# Side-chain swaps in a minibinder against a fungal HPt domain protein

The target was an HPt domain-containing protein from Pezizomycotina, possibly a single domain of the full protein. Its site was a largely helical surface where acidic side chains lay beside hydrophobic ones. All structures and binding effects described here were computed, and none were measured.

Target sequence: MDDDEEEREFSKSIVFGFFEQAEQTFEEMKEALDKSDLAALASLGHFLKGSSATLGLTKVKDSCERIQHFGQKKDESGTVDEPDAAVCLKRIRETLKEVKEQYQEVEGVLRKFYA

Starting binder, 94 residues: SPPHVELTAESLNRLESMLNNATTDDDVEAAIDLAAGMVDEGDENGQTAVRFFYRRLRRIKAEKDPGKKRAAIEDLIEHVKQLLALLKLKPANQ

This is the structural model for those sequences.
């Protein structure tokens, strides 16, 4: 077995596994937004930030970090409190739209690479 | 035949710990047995990843050069961490 073929099979399995988890996570975020569940949104943002970082998807990672911070009732930077939950939810809704666009762009590139 | 172990964050944490602490061929053999028993029924991506771990562990055990063996263990740990990052506990996935 060629080592390059093994590495490609492994990286493909990681990337396609990430696609499945990211799609499910976006749906769970939508559901959490419908329930105004900031704690769930913070946890979902933290999770997707970690998996995105592992794949080097910097824009997706940074957007997920902002979602995490807003879910924690913080500003974008995570250092200043934002006590208004409605503002936090609005910012998460906006950021979710951005991260989905960033994700779709990267997904297209990676699916072509592994085709 | 090694007992079946579900491919989960817990079993991957166990594999990572075994690799971090591996100092003897018996330690590597225990990791081979764990990987050989890992199953992810209905998920081809997970099974592909586990087959990769198994093949690399077999090469690690066969490697005679201690430096090359250690380097291969460290490389495999990084691959395990990549899969683990996808399987880490999600509070919303309960």
């Amino acid at each position: 077995m060629d080592d390059d073929e093994e590495e490609r099979e492994f990286s493909k399995s990681i990337v396609f596994g990430f696609f499945e988890q990211a799609e499910q996570t976006f749906e769970e975020m939508k559901e959490a937004l419908d329930k105004s569940d900031l704690a769930a949104l913070a946890s979902l943002g933290h999770f997707l930030k970690g998996s995105s970082a592992t794949l080097g998807l910097t824009k997706v990672k940074d957007s997920c970090e902002r979602i995490q911070h807003f879910g924690q009732k913080k500003d974008e930077s995570g250092t200043v409190d934002e006590p208004d939950a409605a503002v936090c939810l609005k910012r998460i809704r906006e950021t979710l739209k951005e991260v989905k666009e960033q994700y779709q762009e990267v997904e297209g590139v990676l699916r072509k690479f592994y085709a | 035949s090694p007992p079946h172990v579900e491919l989960t964050a817990e079993s991957l944490n166990r594999l990572e710990s075994m690799l971090n602490n591996a100092t003897t061929d018996d330690d590597v053999e225990a990791a081979i047995d764990l990987a050989a028993g890992m199953v992810d029924e209905g998920d081809e991506n997970g099974q592909t990843a586990v087959r990769f771990f198994y093949r690399r562990l077999r090469r690690i055990k066969a490697e005679k050069d201690p430096g090359k063996k250690r380097a291969a263990i460290e490389d495999l740990i990084e691959h395990v961490k990549q899969l683990l990052a996808l399987l880490k506990l999600k509070p919303a996935n309960q």

The binder began with helices 3 and 4 facing a target stretch that included E6, E7, F10 and I14. Every swap was made in the binder, on the running best.

## Step 1: N45Q and F52I

Swapping in N45Q and F52I gave a poorer predicted binder. On helix 3, Q45 kept asparagine's contacts with target S13 and F16 and added G17. I52 still met target E6 and F10 but traded E7 for E9. Binder R59 also lost its salt bridge to target D3. Neither swap could be blamed individually, and the starting design stayed the running best.

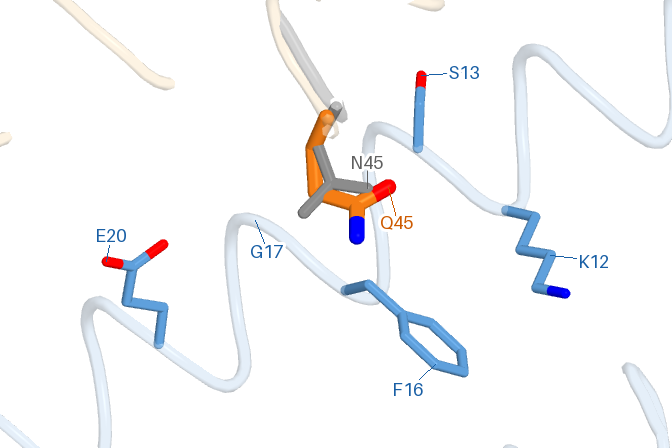
N45Q near target K12, S13, F16, G17 and E20, with the old side chain gray, the new one orange and target residues blue. Only one of the repeated predictions is pictured each time, with dashes for its possible hydrogen bonds; the description keeps to bonds found in a majority of the models.

## Step 2: F52Y

F52Y alone was disfavored by the calculation. Phenylalanine had rested against target E6, E7 and F10, while tyrosine kept E6 and F10 and hydrogen-bonded to E7. Binder R56 lost its salt bridge to target E6, and binder Q82 left target F10. The added hydroxyl may have gained its bond at the expense of neighboring contacts.

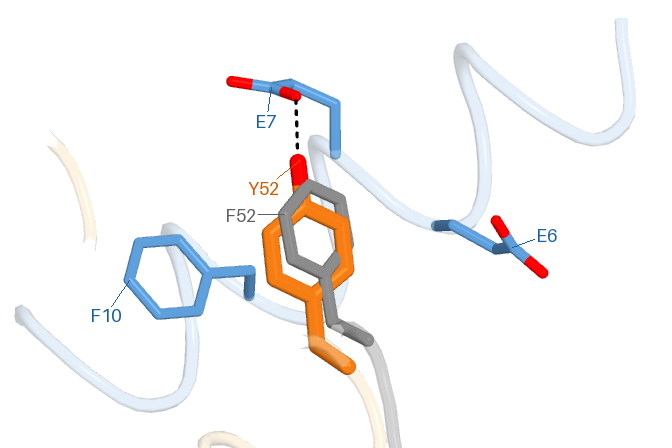
F52Y with target E6, E7 and F10.

## Step 3: A49S, F52L and K90H

Together, A49S, F52L and K90H were expected to reduce affinity sharply, and the variant could not be placed reliably on the target. Binder A49 and F52 had both lain against target F10, whereas loop residue K90 only grazed target F47. Adding a hydroxyl and removing a ring beside F10 plausibly spoiled the hydrophobic fit, though no single swap was isolated.

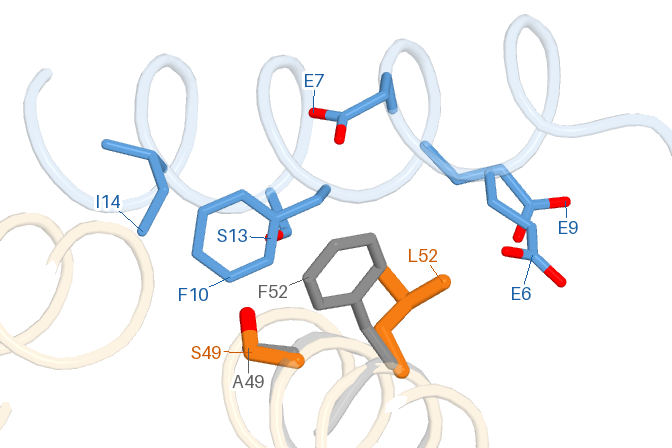
F52L and A49S, laid onto the earlier design's pose, with target E6, E7, E9, F10, S13 and I14.

## Step 4: L83V and A92V

The score was about level after L83V and A92V. On helix 4, the smaller V83 retained leucine's contact with target I14 and also touched F10, so this hydrophobic patch appeared to tolerate either side chain. Loop position 92 made no lasting contact before or after. The pair was not kept.

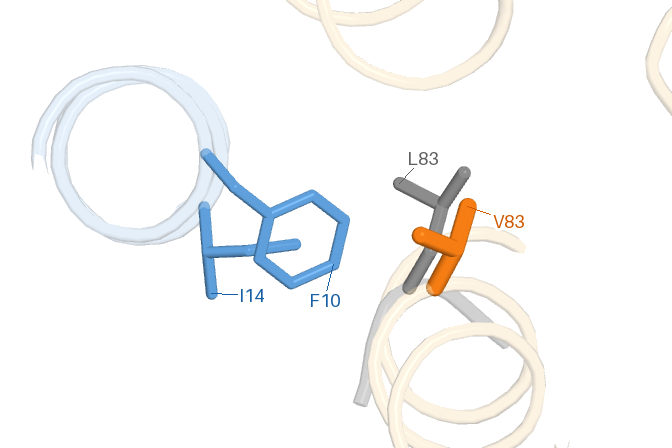
L83V beside target F10 and I14.

## Step 5: F52I, H79K and L83I

The variant carrying F52I, H79K and L83I was far inferior by the score. Its binding arrangement was too uncertain to yield new contacts. Previously, binder F52 and H79 had each touched target E7 and F10, and L83 had met target I14. Changing all three at once may have disrupted the fit around F10, but their separate effects were unresolved.

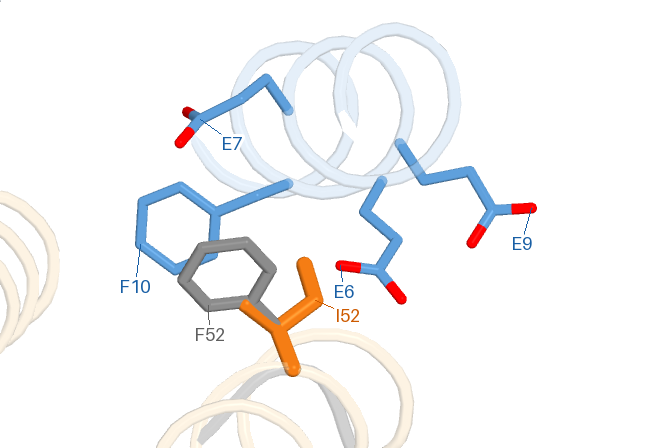
F52I, laid onto the earlier design's pose, with target E6, E7, E9 and F10.

## Step 6: R55H

R55H was expected to reduce affinity. Arginine on helix 3 had formed salt bridges with target E6 and E9, but the shorter, mostly neutral histidine only brushed E6. Losing those bridges was a tempting explanation, although one substitution could not establish that the position needed a positive charge.

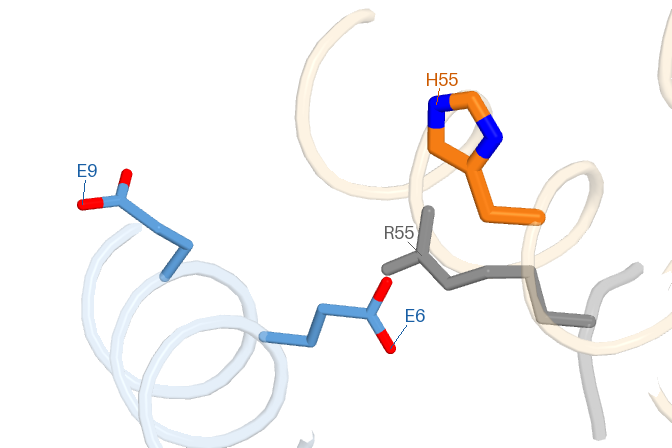
R55H near target E6 and E9.

## Step 7: R55E and A92G

R55E with A92G left predicted binding roughly unchanged. E55 gave up both salt bridges and had no persistent target partner, and position 92 remained out of contact. The bridges therefore seemed dispensable, at least in this pairing, and the contacts did not explain why histidine had fared worse. The starting design remained the running best.

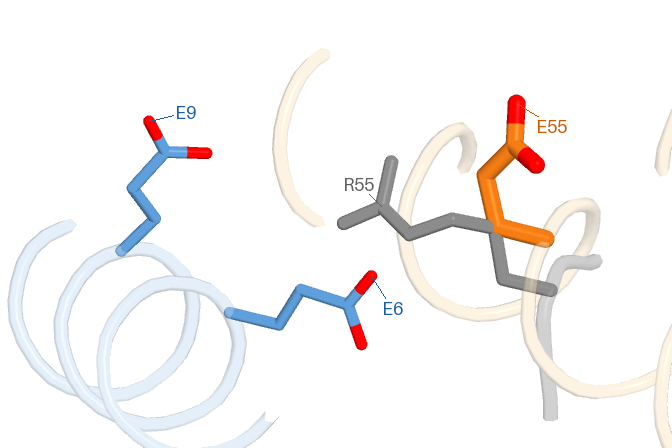
R55E near target E6 and E9.

## Step 8: H79K and A92L

The calculation favored H79K with A92L. On helix 4, histidine's hydrogen bond to target E7 became a lysine salt bridge, and contact with target F10 survived, although binder Q82 lost its own. Lysine can lay its carbon chain along a ring while presenting its charge to a carboxylate. With L92 making no regular contact, K79 was the likelier contributor, though it was not tested alone. This variant became the running best.

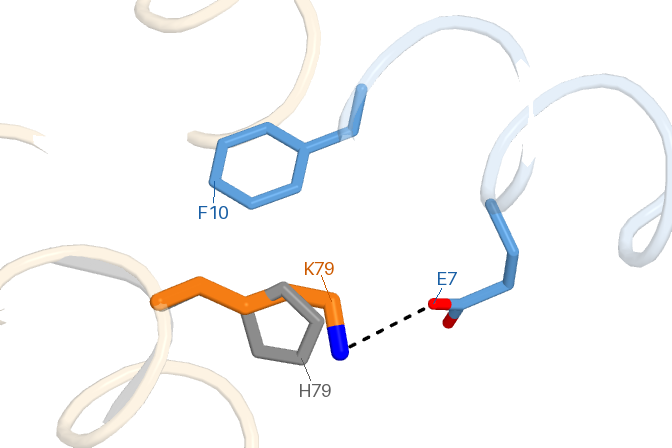
H79K with target E7 and F10.

## Step 9: N45L

N45L produced a poorer predicted binder. In the running best, N45 touched target S13, F16 and G17 and hydrogen-bonded to E20. Leucine met only S13 and I14, and its hydrocarbon side chain could not supply that bond. Binder L89 gained contact with target S51, but this apparently did not offset the losses around position 45.

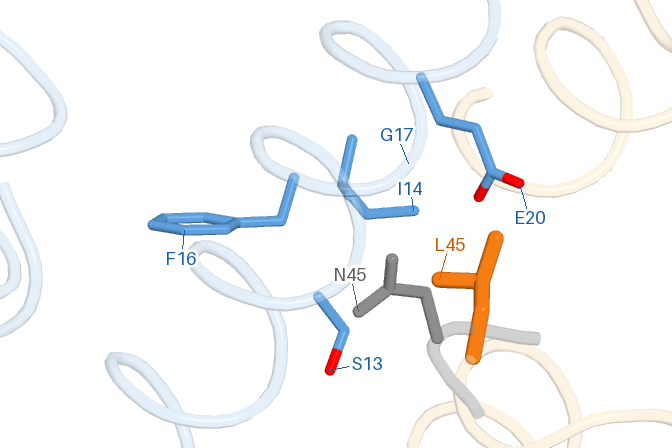
N45L among target S13, I14, F16, G17 and E20.

## Step 10: R56Y, L83I and L86Q

The combination of R56Y, L83I and L86Q was inferior by the score. Y56 scarcely reached target E7, where arginine had bridged both E6 and E7. I83 still met target I14. L86 had covered target I14, G17 and F18, while Q86 retained G17, hydrogen-bonded to the I14 backbone and lost F18. Lost charge pairing and reduced hydrophobic cover were both plausible costs, despite new contacts from binder L89 to target Q21 and L48.

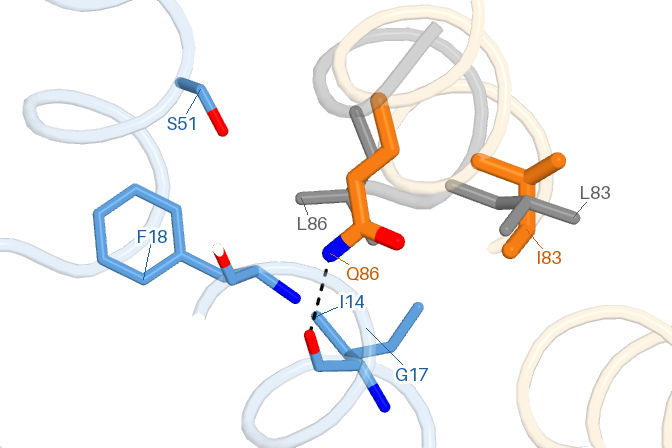
L86Q and L83I with target I14, G17, F18 and S51.

## Step 11: F53R

On its own, F53R was strongly disfavored by the calculation, and no dependable bound arrangement emerged. The helix 3 phenylalanine had sat against target F10. Although the site was acidic nearby, this position faced an aromatic ring, and arginine probably brought charge into a place suited to hydrophobic packing.

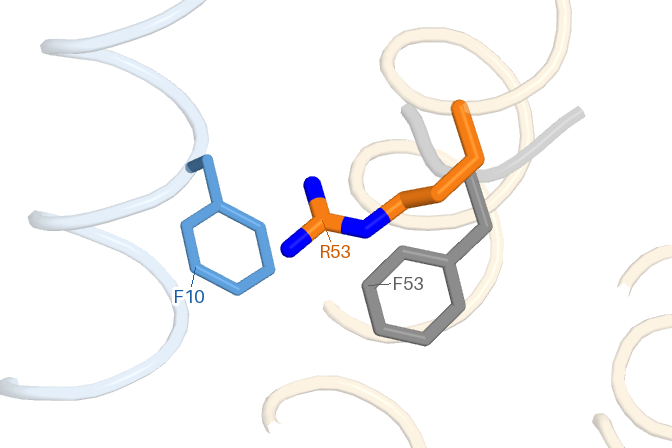
F53R, laid onto the earlier design's pose, beside target F10.

## Step 12: N45Y and L92A

With N45Y and L92A, expected affinity hardly moved. Tyrosine preserved the contacts with target S13, F16 and G17 without the hydrogen bond to E20, and binder L86 gained a backbone hydrogen bond to target Q21. Position 92 stayed disengaged. The E20 bond thus seemed nonessential, and leucine's earlier cost may have come from leaving F16 and G17. Neither swap was carried forward.

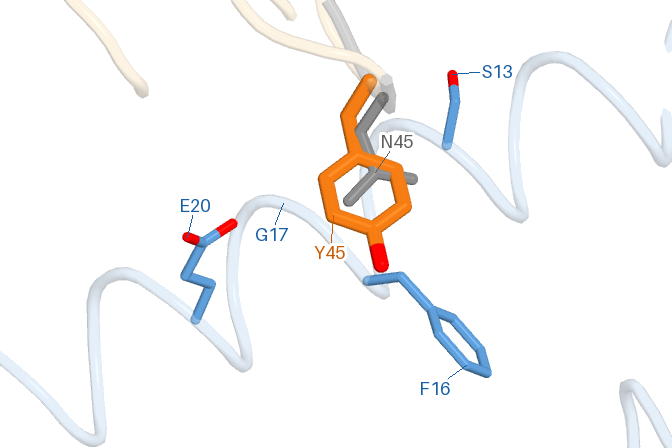
N45Y with target S13, F16, G17 and E20.

## Step 13: K88L

Predicted affinity fell with K88L. This loop lysine had formed a salt bridge with target E28 and leaned against F47, and leucine maintained neither contact. A long, positively charged side chain seemed better able to reach this part of the target. Binder L86 gained a backbone hydrogen bond to target Q21, apparently too little to compensate.

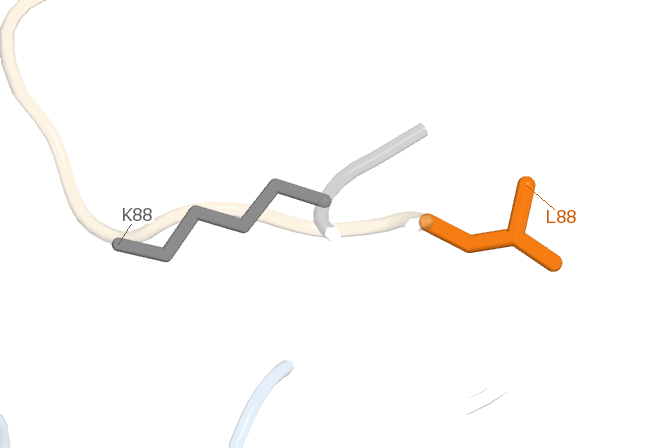
K88L, with the old binder laid onto the new pose and no target residue close enough to be drawn.

## Step 14: F52Y and Q94E

Pairing F52Y with Q94E was disfavored by the calculation. Y52 kept all of phenylalanine's partners, target E6, E7 and F10, and added a hydrogen bond to E7. As in step 2, binder R56 lost its bridge to target E6, suggesting the same trade. The terminal residue 94 did not engage the target in either form.

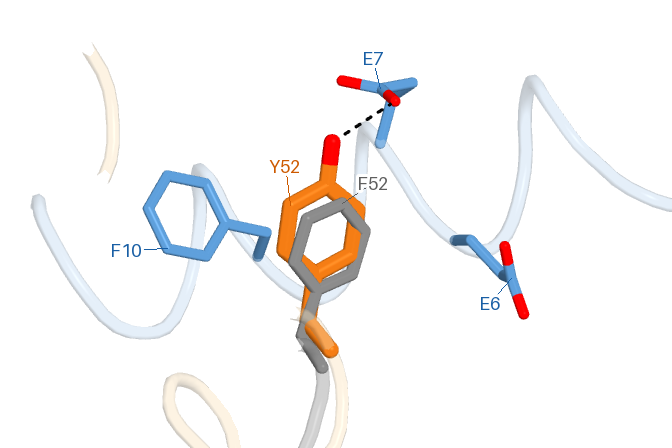
F52Y, from the variant with Q94E, beside target E6, E7 and F10.

## Step 15: Y54R

Y54R was expected to enhance affinity. Neither side chain at this helix 3 position held a contact with the target. Elsewhere, binder A85 gained target S51 and binder L89 gained target Q21 and L48, while binder L83 lost target I14. Attraction to the acidic target or a subtle repositioning might have helped, but direct contacts offered no explanation. R54 joined the running best.

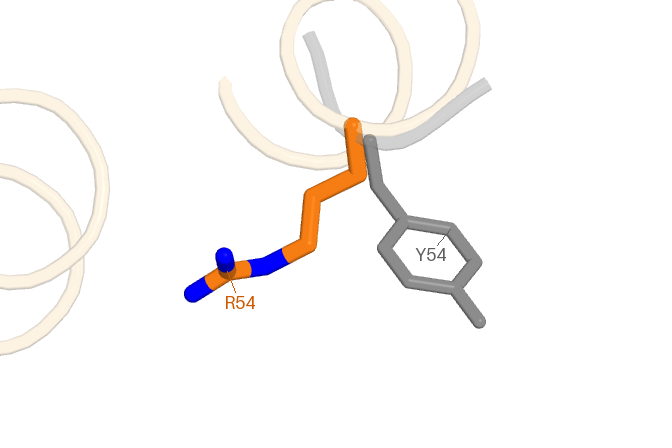
Y54R, with no target residue near enough to be drawn.

## Step 16: A85S, K88R and L92A

A85S, K88R and L92A together yielded a better predicted binder. On helix 4, S85 touched target T54 where alanine had touched S51, plausibly a comfortable polar pairing. R88 lay against target F47, as lysine had, and its flat guanidinium group may have suited the ring. Position 92 still had no partner, and binder L89 lost target Q21, F47 and L48. The contacts did not single out a cause, and all three swaps entered the running best.

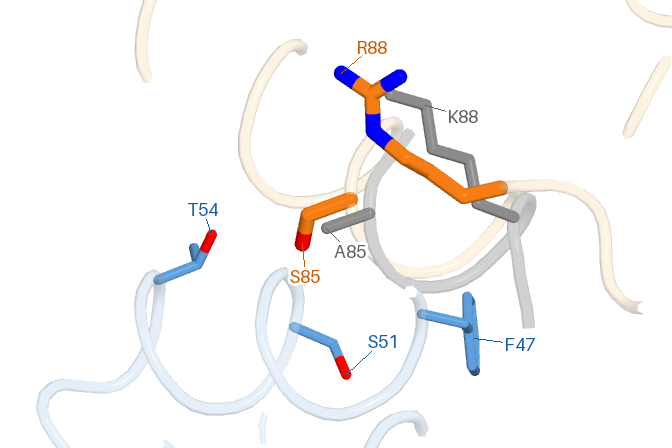
K88R and A85S with target F47, S51 and T54.

## Step 17: R14E and F52Y

R14E with F52Y was neither superior nor inferior by the score. Position 14, on helix 1, stayed clear of the target. Y52 again hydrogen-bonded to target E7 while binder R56 lost its bridge to E6, and the close approach of binder D75 to the similarly charged E7 disappeared. Tyrosine's trade thus seemed neutral at best across its variants. Neither swap was kept.

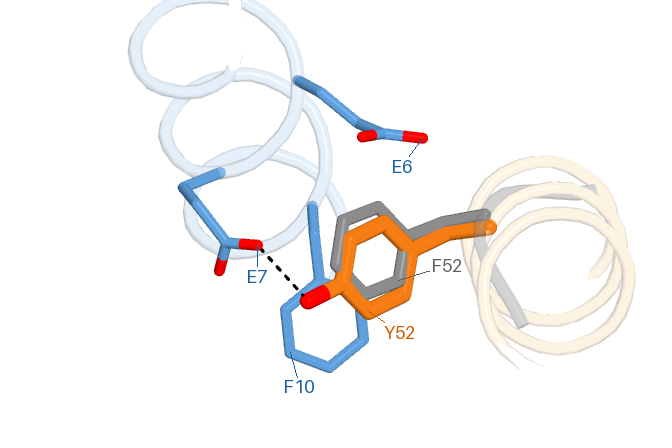
F52Y, from the variant with R14E, near target E6, E7 and F10.

## The overall best design

The design from step 16 was the overall best, far superior to the start by the score and with a confidently modelled interface. It carried Y54R, H79K, A85S and K88R, with position 92 back at alanine.

Final sequence: SPPHVELTAESLNRLESMLNNATTDDDVEAAIDLAAGMVDEGDENGQTAVRFFRRRLRRIKAEKDPGKKRAAIEDLIEKVKQLLSLLRLKPANQ

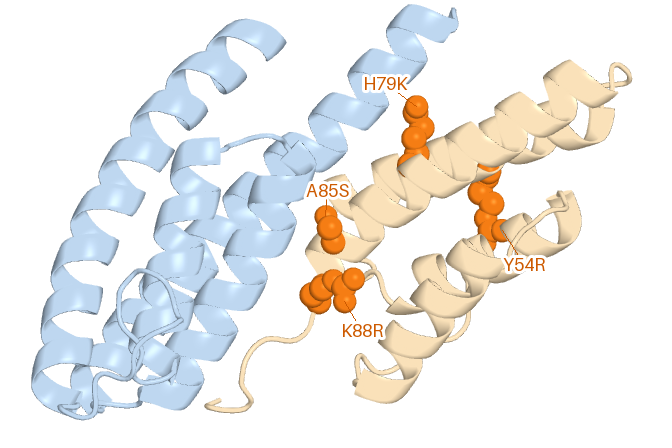
The final complex, target pale blue and binder pale orange, with side chains that differ from the start as orange spheres.

## What this target wanted from a binder

The predictions favored hydrophobic cover for target F10, supplied by binder A49, F52 and F53, with L83 and L86 extending it over target I14 and F18. Around that patch they favored long, positive side chains: binder R56 bridging target E6 and E7, R59 bridging D3 and E6, and K79 bridging E7. Binder R55 appeared less essential.

At the edges, the calculation preferred a residue 45 that reached target F16 and G17, and lysine or arginine at 88 beside target F47. It accepted serine at 85 and favored arginine at 54 without a direct contact.

The main changes to avoid, by these predictions, were arginine at 53, leucine at 45 or 88, histidine at 55, and combined swaps around target F10 that removed the F52 ring. Tyrosine at 52 never improved predicted binding, despite its extra hydrogen bond.